# Binding a helical face of a probable transaldolase

A leucine, met by three binder side chains and surrounded by charged and polar residues, sits in the middle of this site on a probable transaldolase from Sphingopyxis alaskensis. An 81-residue minibinder faces it with two helices.

Target sequence: MKFFADTAEIDAIQELAATGLLDGVTTNPSLIAKSGRDFKEVTREICAIVDGPVSAEVVALDHETMMKEAEILRKIADNVCIKVPLTIDGLKTCKKLTGDGTMVNVTLCFSATQALLAAKAGATFVSPFVGRHDDNGFDGMQLIADIRLIYDNYDFGTEILVASVRHGIHVLEAAKIGADVMTAPPAVIKGLFKHVLTEKGIEGFLADWAKTGQSI

Starting binder: SAVQEEWERAKLKLRRYKVALVFYERWLAQAKNSPERGSPQIQQRIRDLEATVELVKLRIEETKVRVPEVNPERLADPAAQ

Folding the sequences together gives this model.
């Protein structure tokens, strides 16, 4: 499973990339707004740090203007992935862009039927949101399982990019189901390293090592 | 080869269907044990999960027929003689 960071913060992306675990980045208009950075400039910086897909989202609602925005964004770097909402105009844009070799991430997916439409439009990625379903008392992992089942039934090549990841259980179950990608905030990714027994084990080993009076 | 690639895809699908069955059976059991299982919404969810479990069981058996335990290209391997 590929790991993407859901952020526009350069320092966080650099830190995660240094681990060798970061496979790409997703951004959205809210993350760009929070950064206070110029959208095209920060996208260029991110694309220089990571080799894999960097999602940059169009803000237009109509197909014609989406295409104009996508032309600007995809010229920033070869690894730009154009991100479109799961709407009629978003899927028209998806079909046109992927038809000419541009990666497209279809976002704001909340149902398996919507994911079926994204795959038929030739999406590179679909981004189903698992945290929103959990907030409403449903298991968001059933959405992921349903999409995996549908895509395997019809041999769709669209990759399942699990979004709105809130904790390590989402990552674990997505990986077991066979989702292709997850995206999460840097804090959620960093939280995957934390285990009380790992910390206790380190403390115990260092206490024993200190008793030897040795240095390497 | 096209034969080797089809065999690898079928093996991957078989593994994924087996994992899917575990998850769908878990969710079916949870829905059947829900305090709200009498509601129209939970009853519909139970019916949908039962249908999905049966579909996945059929997909497993179908995919097993397409995935011989021996790699088709290894049957042609001269070193196996």
């Amino acid at each position: 499973m590929k790991f993407f960071a859901d952020t526009a913060e350069i320092d966080a992306i650099q830190e995660l990339a240094a681990t060798g675990l970061l496979d790409g980045v997703t951004t959205n208009p809210s993350l760009i707004a929070k950064s206070g950075r110029d959208f095209k400039e920060v996208t260029r910086e991110i694309c220089a740090i990571v080799d894999g897909p960097v999602s940059a989202e169009v803000v237009a609602l109509d197909h014609e203007t989406m295409m104009k925005e996508a032309e600007i964004l995809r010229k920033i770097a070869d690894n730009v992935c154009i991100k479109v909402p799961l709407t009629i105009d978003g899927l028209k844009t998806c079909k046109k862009l992927t038809g000419d070799g541009t990666m497209v991430n279809v976002t704001l997916c909340f149902s398996a039927t919507q994911a079926l439409l994204a795959a038929k439009a030739g999406a590179t990625f679909v981004s189903p949101f698992v945290g929103r379903h959990d907030d409403n008392g449903f298991d968001g992992m059933q959405l992921i399982a349903d999409i995996r089942l549908i895509y395997d039934n019809y041999d769709f090549g669209t990759e399942i990019l699990v979004a709105s990841v809130r904790h390590g259980i989402h990552v674990l179950e997505a990986a077991k189901i066979g989702a292709d990608v997850m995206t999460a905030p840097p804090a959620v990714i960093k939280g995957l390293f934390k285990h009380v027994l790992t910390e206790k084990g380190i403390e115990g080993f260092l206490a024993d090592w200190a008793k030897t009076g040795q240095s390497i | 080869s096209a034969v080797q690639e089809e065999w690898e895809r079928a093996k991957l699908k078989l593994r994924r269907y087996k994992v899917a069955l575990v998850f769908y059976e878990r969710w079916l059991a949870q829905a059947k044990n829900s305090p709200e299982r009498g509601s129209p919404q939970i009853q519909q969810r139970i019916r949908d999960l039962e249908a999905t479990v049966e579909l996945v069981k059929l997909r497993i058996e179908e995919t097993k027929v397409r995935v011989p335990e021996v790699n088709p290209e290894r049957l042609a391997d001269p070193a196996a003689q």

All structures and binding effects here come from computation, not measurement.

## The patch around target Asp139 and Met141

Q: Binder Trp27, on helix 1, lies against target Asp139, Met141, Gln142 and Ala145 and hydrogen-bonds to Asp139. Is the W27F variant a weaker or stronger partner?

A: Stronger, by prediction, and it becomes the running best. Phe27 keeps the packing without the hydrogen bond, while binder Arg26 and Gln30 engage Asp139 and binder Arg45 meets target Phe138. The smaller ring may let these neighbours settle closer.

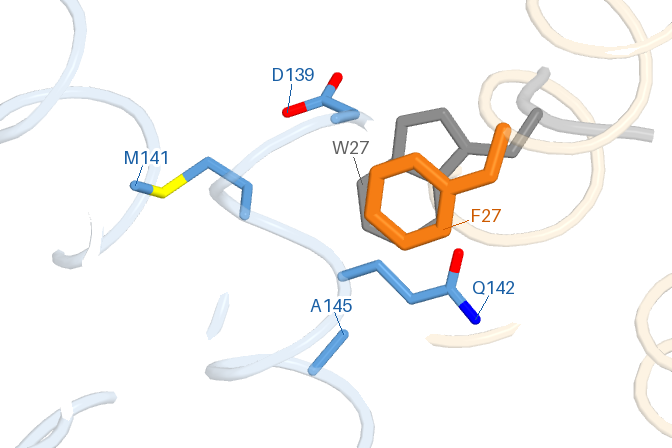
W27F beside target Asp139, Met141, Gln142 and Ala145, with the old side chain gray, the new one orange and target residues blue. Throughout, dashed lines are the polar contacts of just the one model drawn; only those that persist from model to model count as bonds in the text.

Q: Binder Arg26 pairs with target Asp139 and Glu173, Phe27 and Gln30 also meet Asp139, and Asp77 has no steady contact. In what direction, if any, would R26K, F27W, Q30E and D77E move binding?

A: Downward, as modelled. Trp27 regains its hydrogen bond, but Lys26 keeps only Glu173 and Glu30 loses Asp139. A new carboxylate near that aspartate is a plausible cost.

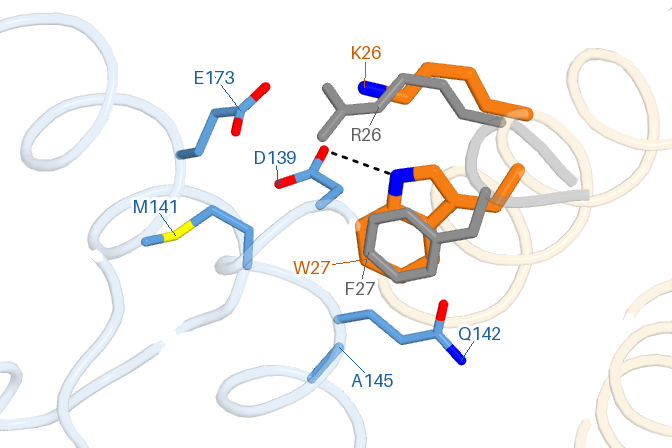
F27W and R26K with target Asp139, Met141, Gln142, Ala145 and Glu173.

Q: Binder Arg16 pairs with target Asp152, and binder Phe23 rests on target Glu173, Lys176 and Ile177. Binder Arg59 grazes target Asn153, while loop residue Glu36 is free. With R16E, F23E, E36N and R59A, would the complex be more or less stable?

A: Far less stable in the prediction, with no dependable placement of the binder. Acid facing Asp152 and acid replacing a packed ring are both likely liabilities.

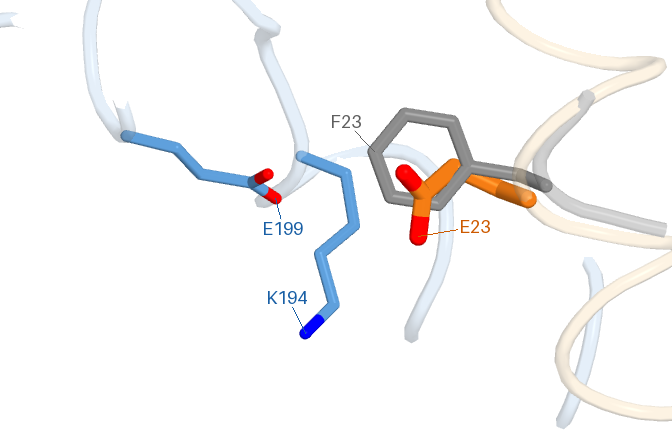
F23E, with the old binder laid onto the new pose, near target Lys194 and Glu199.

Q: Binder Arg26 and Phe27 both contact target Asp139; Asp48 and Ala51, on binder helix 2, lack steady partners. What do R26E, F27R, D48Q and A51E do to the strength of the complex?

A: They are predicted to weaken it. Glu26 loses contact, and Arg27 takes over the salt bridges to target Asp139 and Glu173. Moving the charge apparently cannot replace the ring's packing.

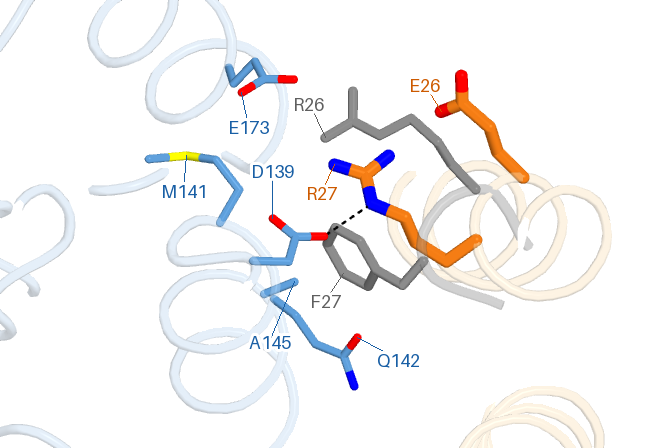
F27R and R26E with target Asp139, Met141, Gln142, Ala145 and Glu173.

Q: Binder Val19 brushes target Lys176 and Ile177, Arg26 and Phe27 sit against target Asp139, and Leu75 is unengaged. Is the candidate with V19N, R26K, F27W and L75E a weaker or stronger partner?

A: Neither, as computed. Lys26 loses both salt bridges, but Trp27 bonds to Asp139 and binder Arg16 gains target Asp180, perhaps compensating. Since R26K and F27W are tolerated here, suspicion for their earlier setback shifts toward Q30E.

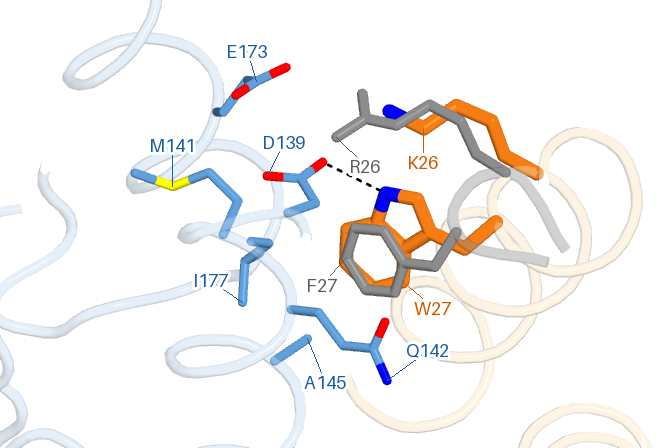
F27W and R26K with target Asp139, Met141, Gln142, Ala145, Glu173 and Ile177.

Q: Binder Arg16 pairs with target Asp152, Val19 and Phe23 face target Ile177, and Arg45 meets target Phe138 and Gln142. Which way, if any, would R16D, V19Y, F23W and R45I move binding?

A: Sharply downward in the model, leaving no reliable pose. Charge reversal and crowding by larger rings could both contribute.

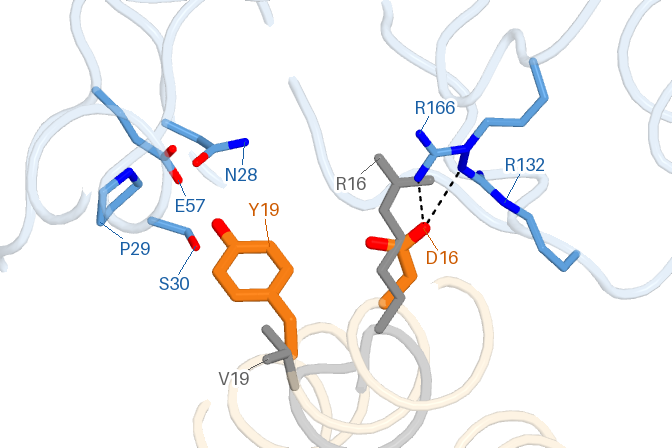
R16D and V19Y, with the old binder laid onto the new pose, near target Asn28, Pro29, Ser30, Glu57, Arg132 and Arg166.

Q: Binder Phe27 covers target Asp139, Met141, Gln142 and Ala145. If F27R alone went in, would the complex be more or less stable?

A: Less stable, by prediction. Arg27 forms a salt bridge with Asp139, but binder Arg26 loses its own and the ring's packing disappears. This patch seems to value an aromatic surface over another charge.

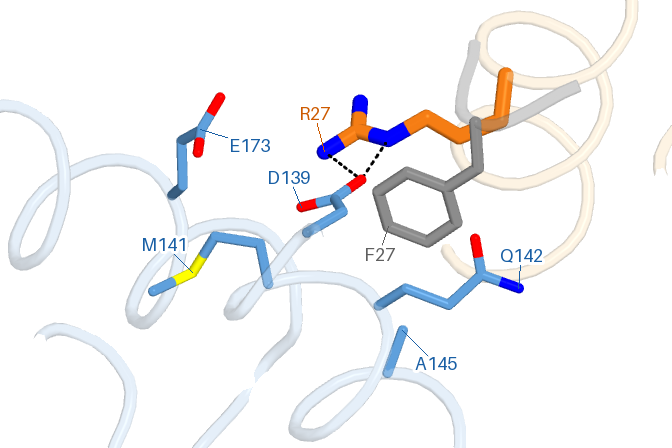
F27R with target Asp139, Met141, Gln142, Ala145 and Glu173.

Q: Binder Arg26 bridges target Asp139 and Glu173. What does R26K alone do to the strength of the complex?

A: Nothing notable is predicted. Lys26 lies against target Phe138 while binder Arg45 pairs with Asp139, suggesting that charges at this edge can stand in for each other.

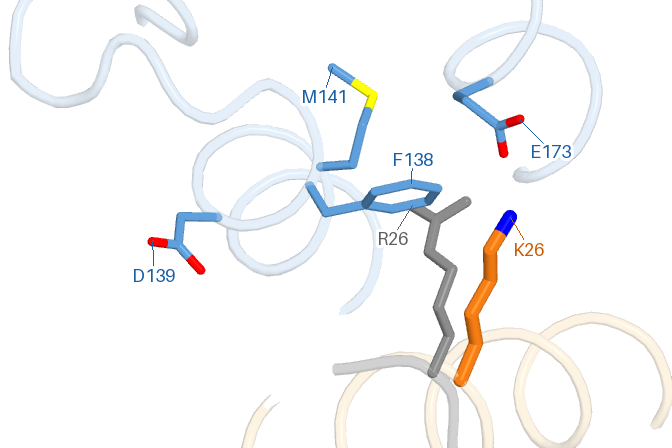
R26K with target Phe138, Asp139, Met141 and Glu173.

## Along the target helix from Gln142 to Asn153

Q: Binder Arg16 pairs with target Asp152, Tyr17 meets target Leu149 and Asn153, and Arg26 holds its salt bridges. Do R16Y, Y17Q and R26Y make a weaker or stronger partner?

A: A far weaker one, as modelled, with no trustworthy pose. Removing two cations and a ring probably strips too much from an interface with this acidic surface.

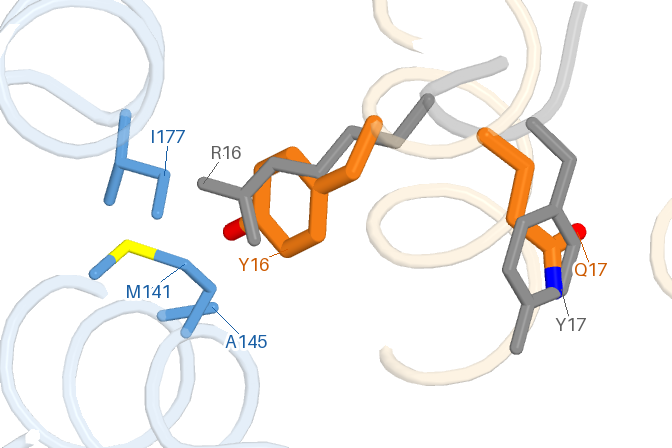
R16Y and Y17Q, with the old binder laid onto the new pose, near target Met141, Ala145 and Ile177.

Q: Binder Arg45, on helix 2, leans on target Phe138 and hydrogen-bonds to target Gln142. In what direction, if any, would R45Y move binding?

A: Predicted binding stays put. Tyr45 both bonds to Gln142 and rests against it, so a positive charge seems dispensable here.

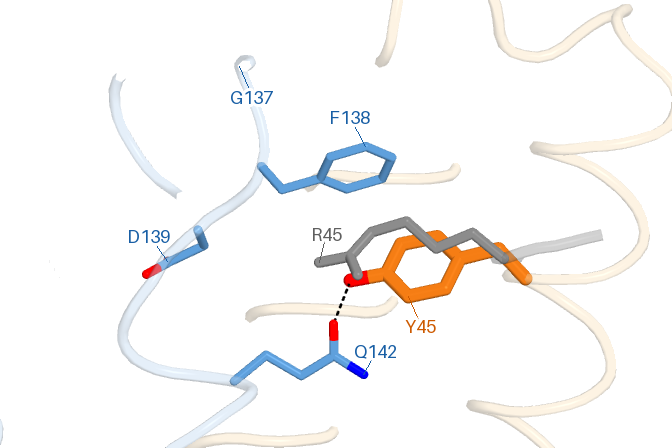
R45Y with target Gly137, Phe138, Asp139 and Gln142.

Q: Binder Phe27 and Gln30 contact target Asp139, Arg45 bonds to target Gln142, and Arg59 skims target Asn153. With F27K, Q30K, R45S and R59H, would the complex be more or less stable?

A: Much less stable, the model suggests, and the binder's placement becomes uncertain. Losing the ring echoes F27R, though the other substitutions may deepen the damage.

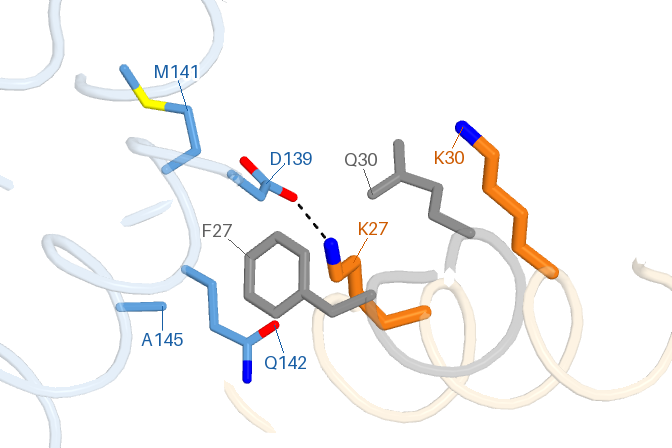
F27K and Q30K with target Asp139, Met141, Gln142 and Ala145.

Q: Binder Glu6 and Ala20, on helix 1, have no steady contacts, while Phe27 covers the patch around target Met141. What do E6L, A20L and F27W do to the strength of the complex?

A: They strengthen it in the prediction, and all three enter the running best. Leu20 reaches target Ala145, Arg148 and Leu149, Trp27 keeps most of the ring contacts, and Leu6 stays free. Binder Arg9 also pairs with target Asp155. Leucine filling space that alanine leaves empty is the likeliest explanation, although no candidate isolates it.

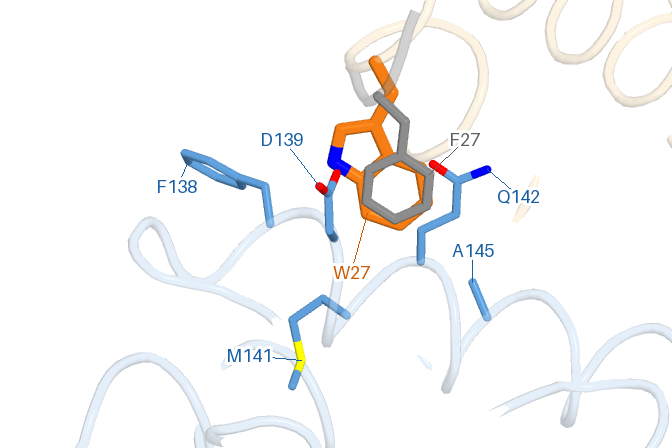
F27W with target Phe138, Asp139, Met141, Gln142 and Ala145.

## The flanks at target Ile177 and Asp155

Q: Binder Val19 grazes target Lys176 and Ile177, Arg26 now pairs only with target Glu173, and Leu58 and Val65 lack steady contacts. Is the candidate with V19T, R26K, L58A and V65A a weaker or stronger partner?

A: Apparently neither, by prediction. Lys26 preserves the salt bridge and Thr19 still brushes Lys176, so little of importance seems to change.

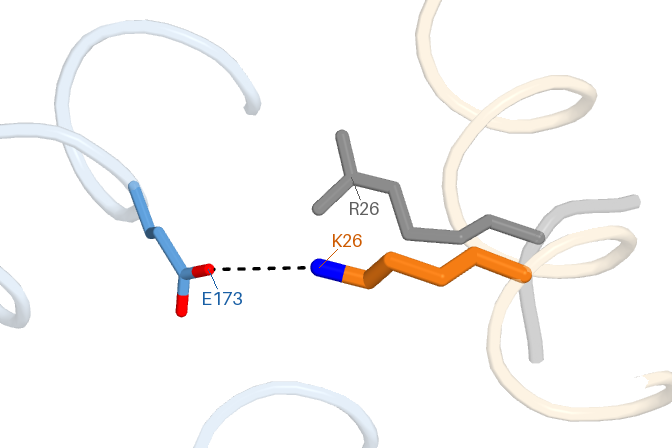
R26K with target Glu173.

Q: Binder Val19 lies just within reach of target Lys176 and Ile177. Which way, if any, would V19T alone move binding?

A: Computed binding holds level. The similarly sized threonine lightly touches Lys176, and the position is probably too peripheral for its polarity to matter.

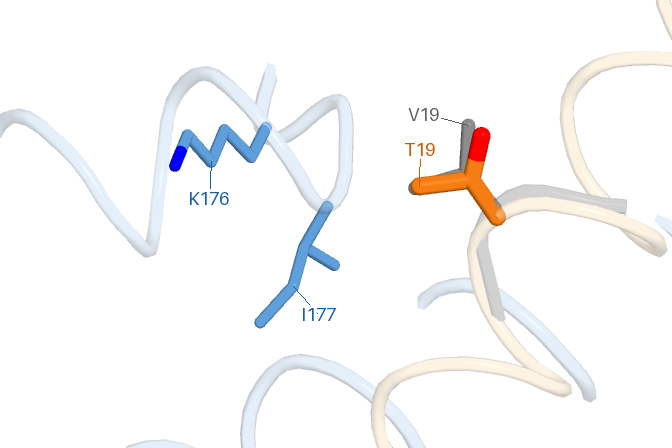
V19T with target Lys176 and Ile177.

Q: Binder Lys13 engages target Asp152 and Asp155, Trp27 covers target Met141, Leu49 skims target Gln142, and Val56 meets target Leu149. With K13Y, W27V, L49S and V56M, would the complex be more or less stable?

A: Far less stable, as computed, with no credible pose. Losing a salt bridge at one end and a ring at the other may explain it.

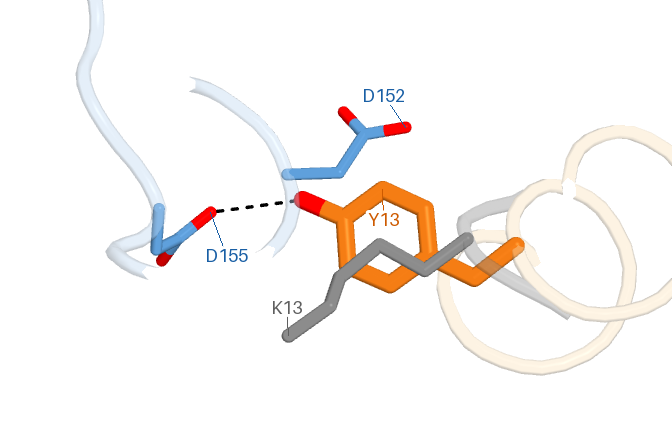
K13Y with target Asp152 and Asp155.

Q: Binder Ala10, Leu58 and Pro72 make no steady contact, and Val19 brushes target Lys176 and Ile177. What do A10L, V19T, L58A and P72A do to the strength of the complex?

A: They are predicted to strengthen it slightly, and this candidate becomes the running best. Of the four, only Thr19 touches the target, faintly, at Lys176. The contacts do not explain the gain.

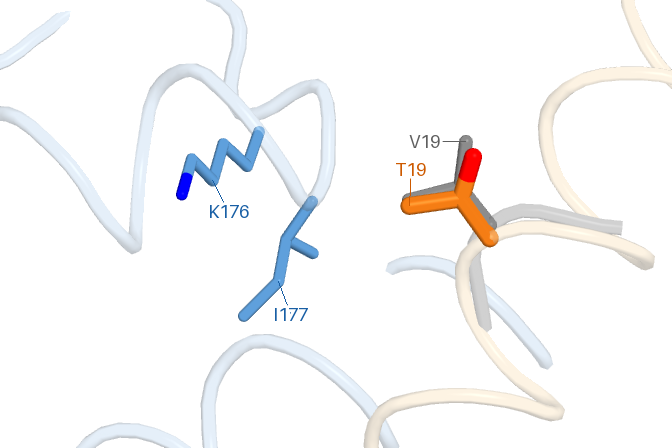
V19T with target Lys176 and Ile177.

Q: Binder Arg16 pairs with target Asp152, Tyr17 meets target Leu149, Asp152 and Asn153, and Phe23 spans target Glu173, Lys176 and Ile177. Do R16Q, Y17Q and F23I make a weaker or stronger partner?

A: Far weaker, by prediction. Gln16 only grazes Asp152, Gln17 loses contact, and Ile23 no longer reaches Glu173. Binder Lys13 also loses target Asp155, suggesting that these neighbouring contacts support one another.

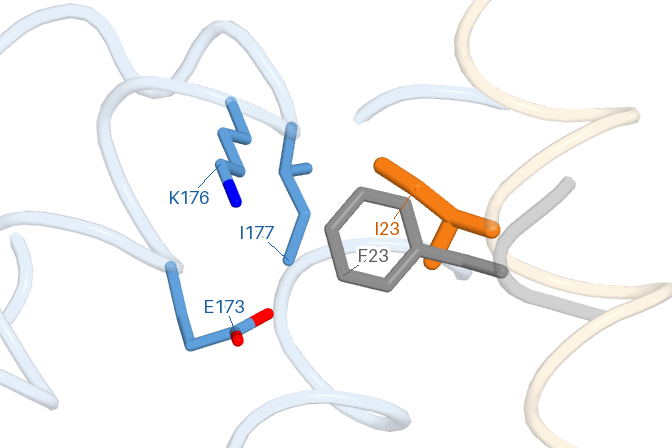
F23I with target Glu173, Lys176 and Ile177.

## The whole interface

The best design carries E6L, A10L, V19T, A20L, L58A and P72A, with position 27 back to tryptophan. It is predicted to bind far better than the start.

Final binder: SAVQELWERLKLKLRRYKTLLVFYERWLAQAKNSPERGSPQIQQRIRDLEATVELVKARIEETKVRVPEVNAERLADPAAQ

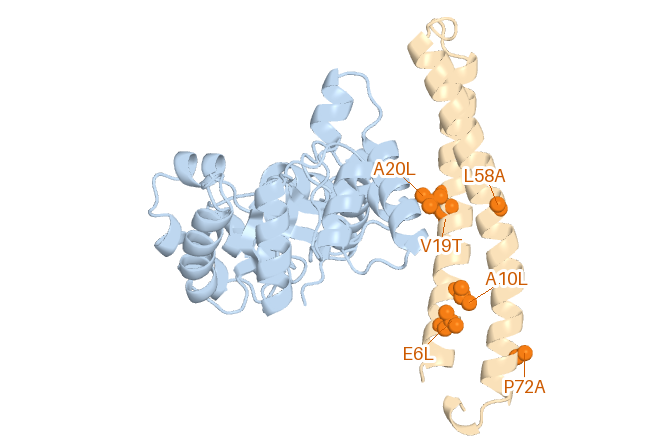
The final complex, with the target pale blue, the binder pale orange and side chains that differ from the start as orange spheres.

The predictions favor a stripe of bulky side chains along binder helix 1: Tyr17, Leu20 and Tyr24 around target Leu149, Phe23 against target Ile177, and phenylalanine or tryptophan at 27 over target Met141. They also favor keeping binder Arg9, Lys13 and Arg16 positive opposite target Asp152 and Asp155. Among these positions only 27 is tested alone; the rest are inferred from contacts or grouped substitutions.

Binder positions 19, 26 and 45 appear more forgiving, accepting threonine, lysine and tyrosine respectively. The predictions disfavor trading the ring at 27 for a charge, adding acids opposite the target's own, and replacing binder Arg16 together with Tyr17 or Phe23.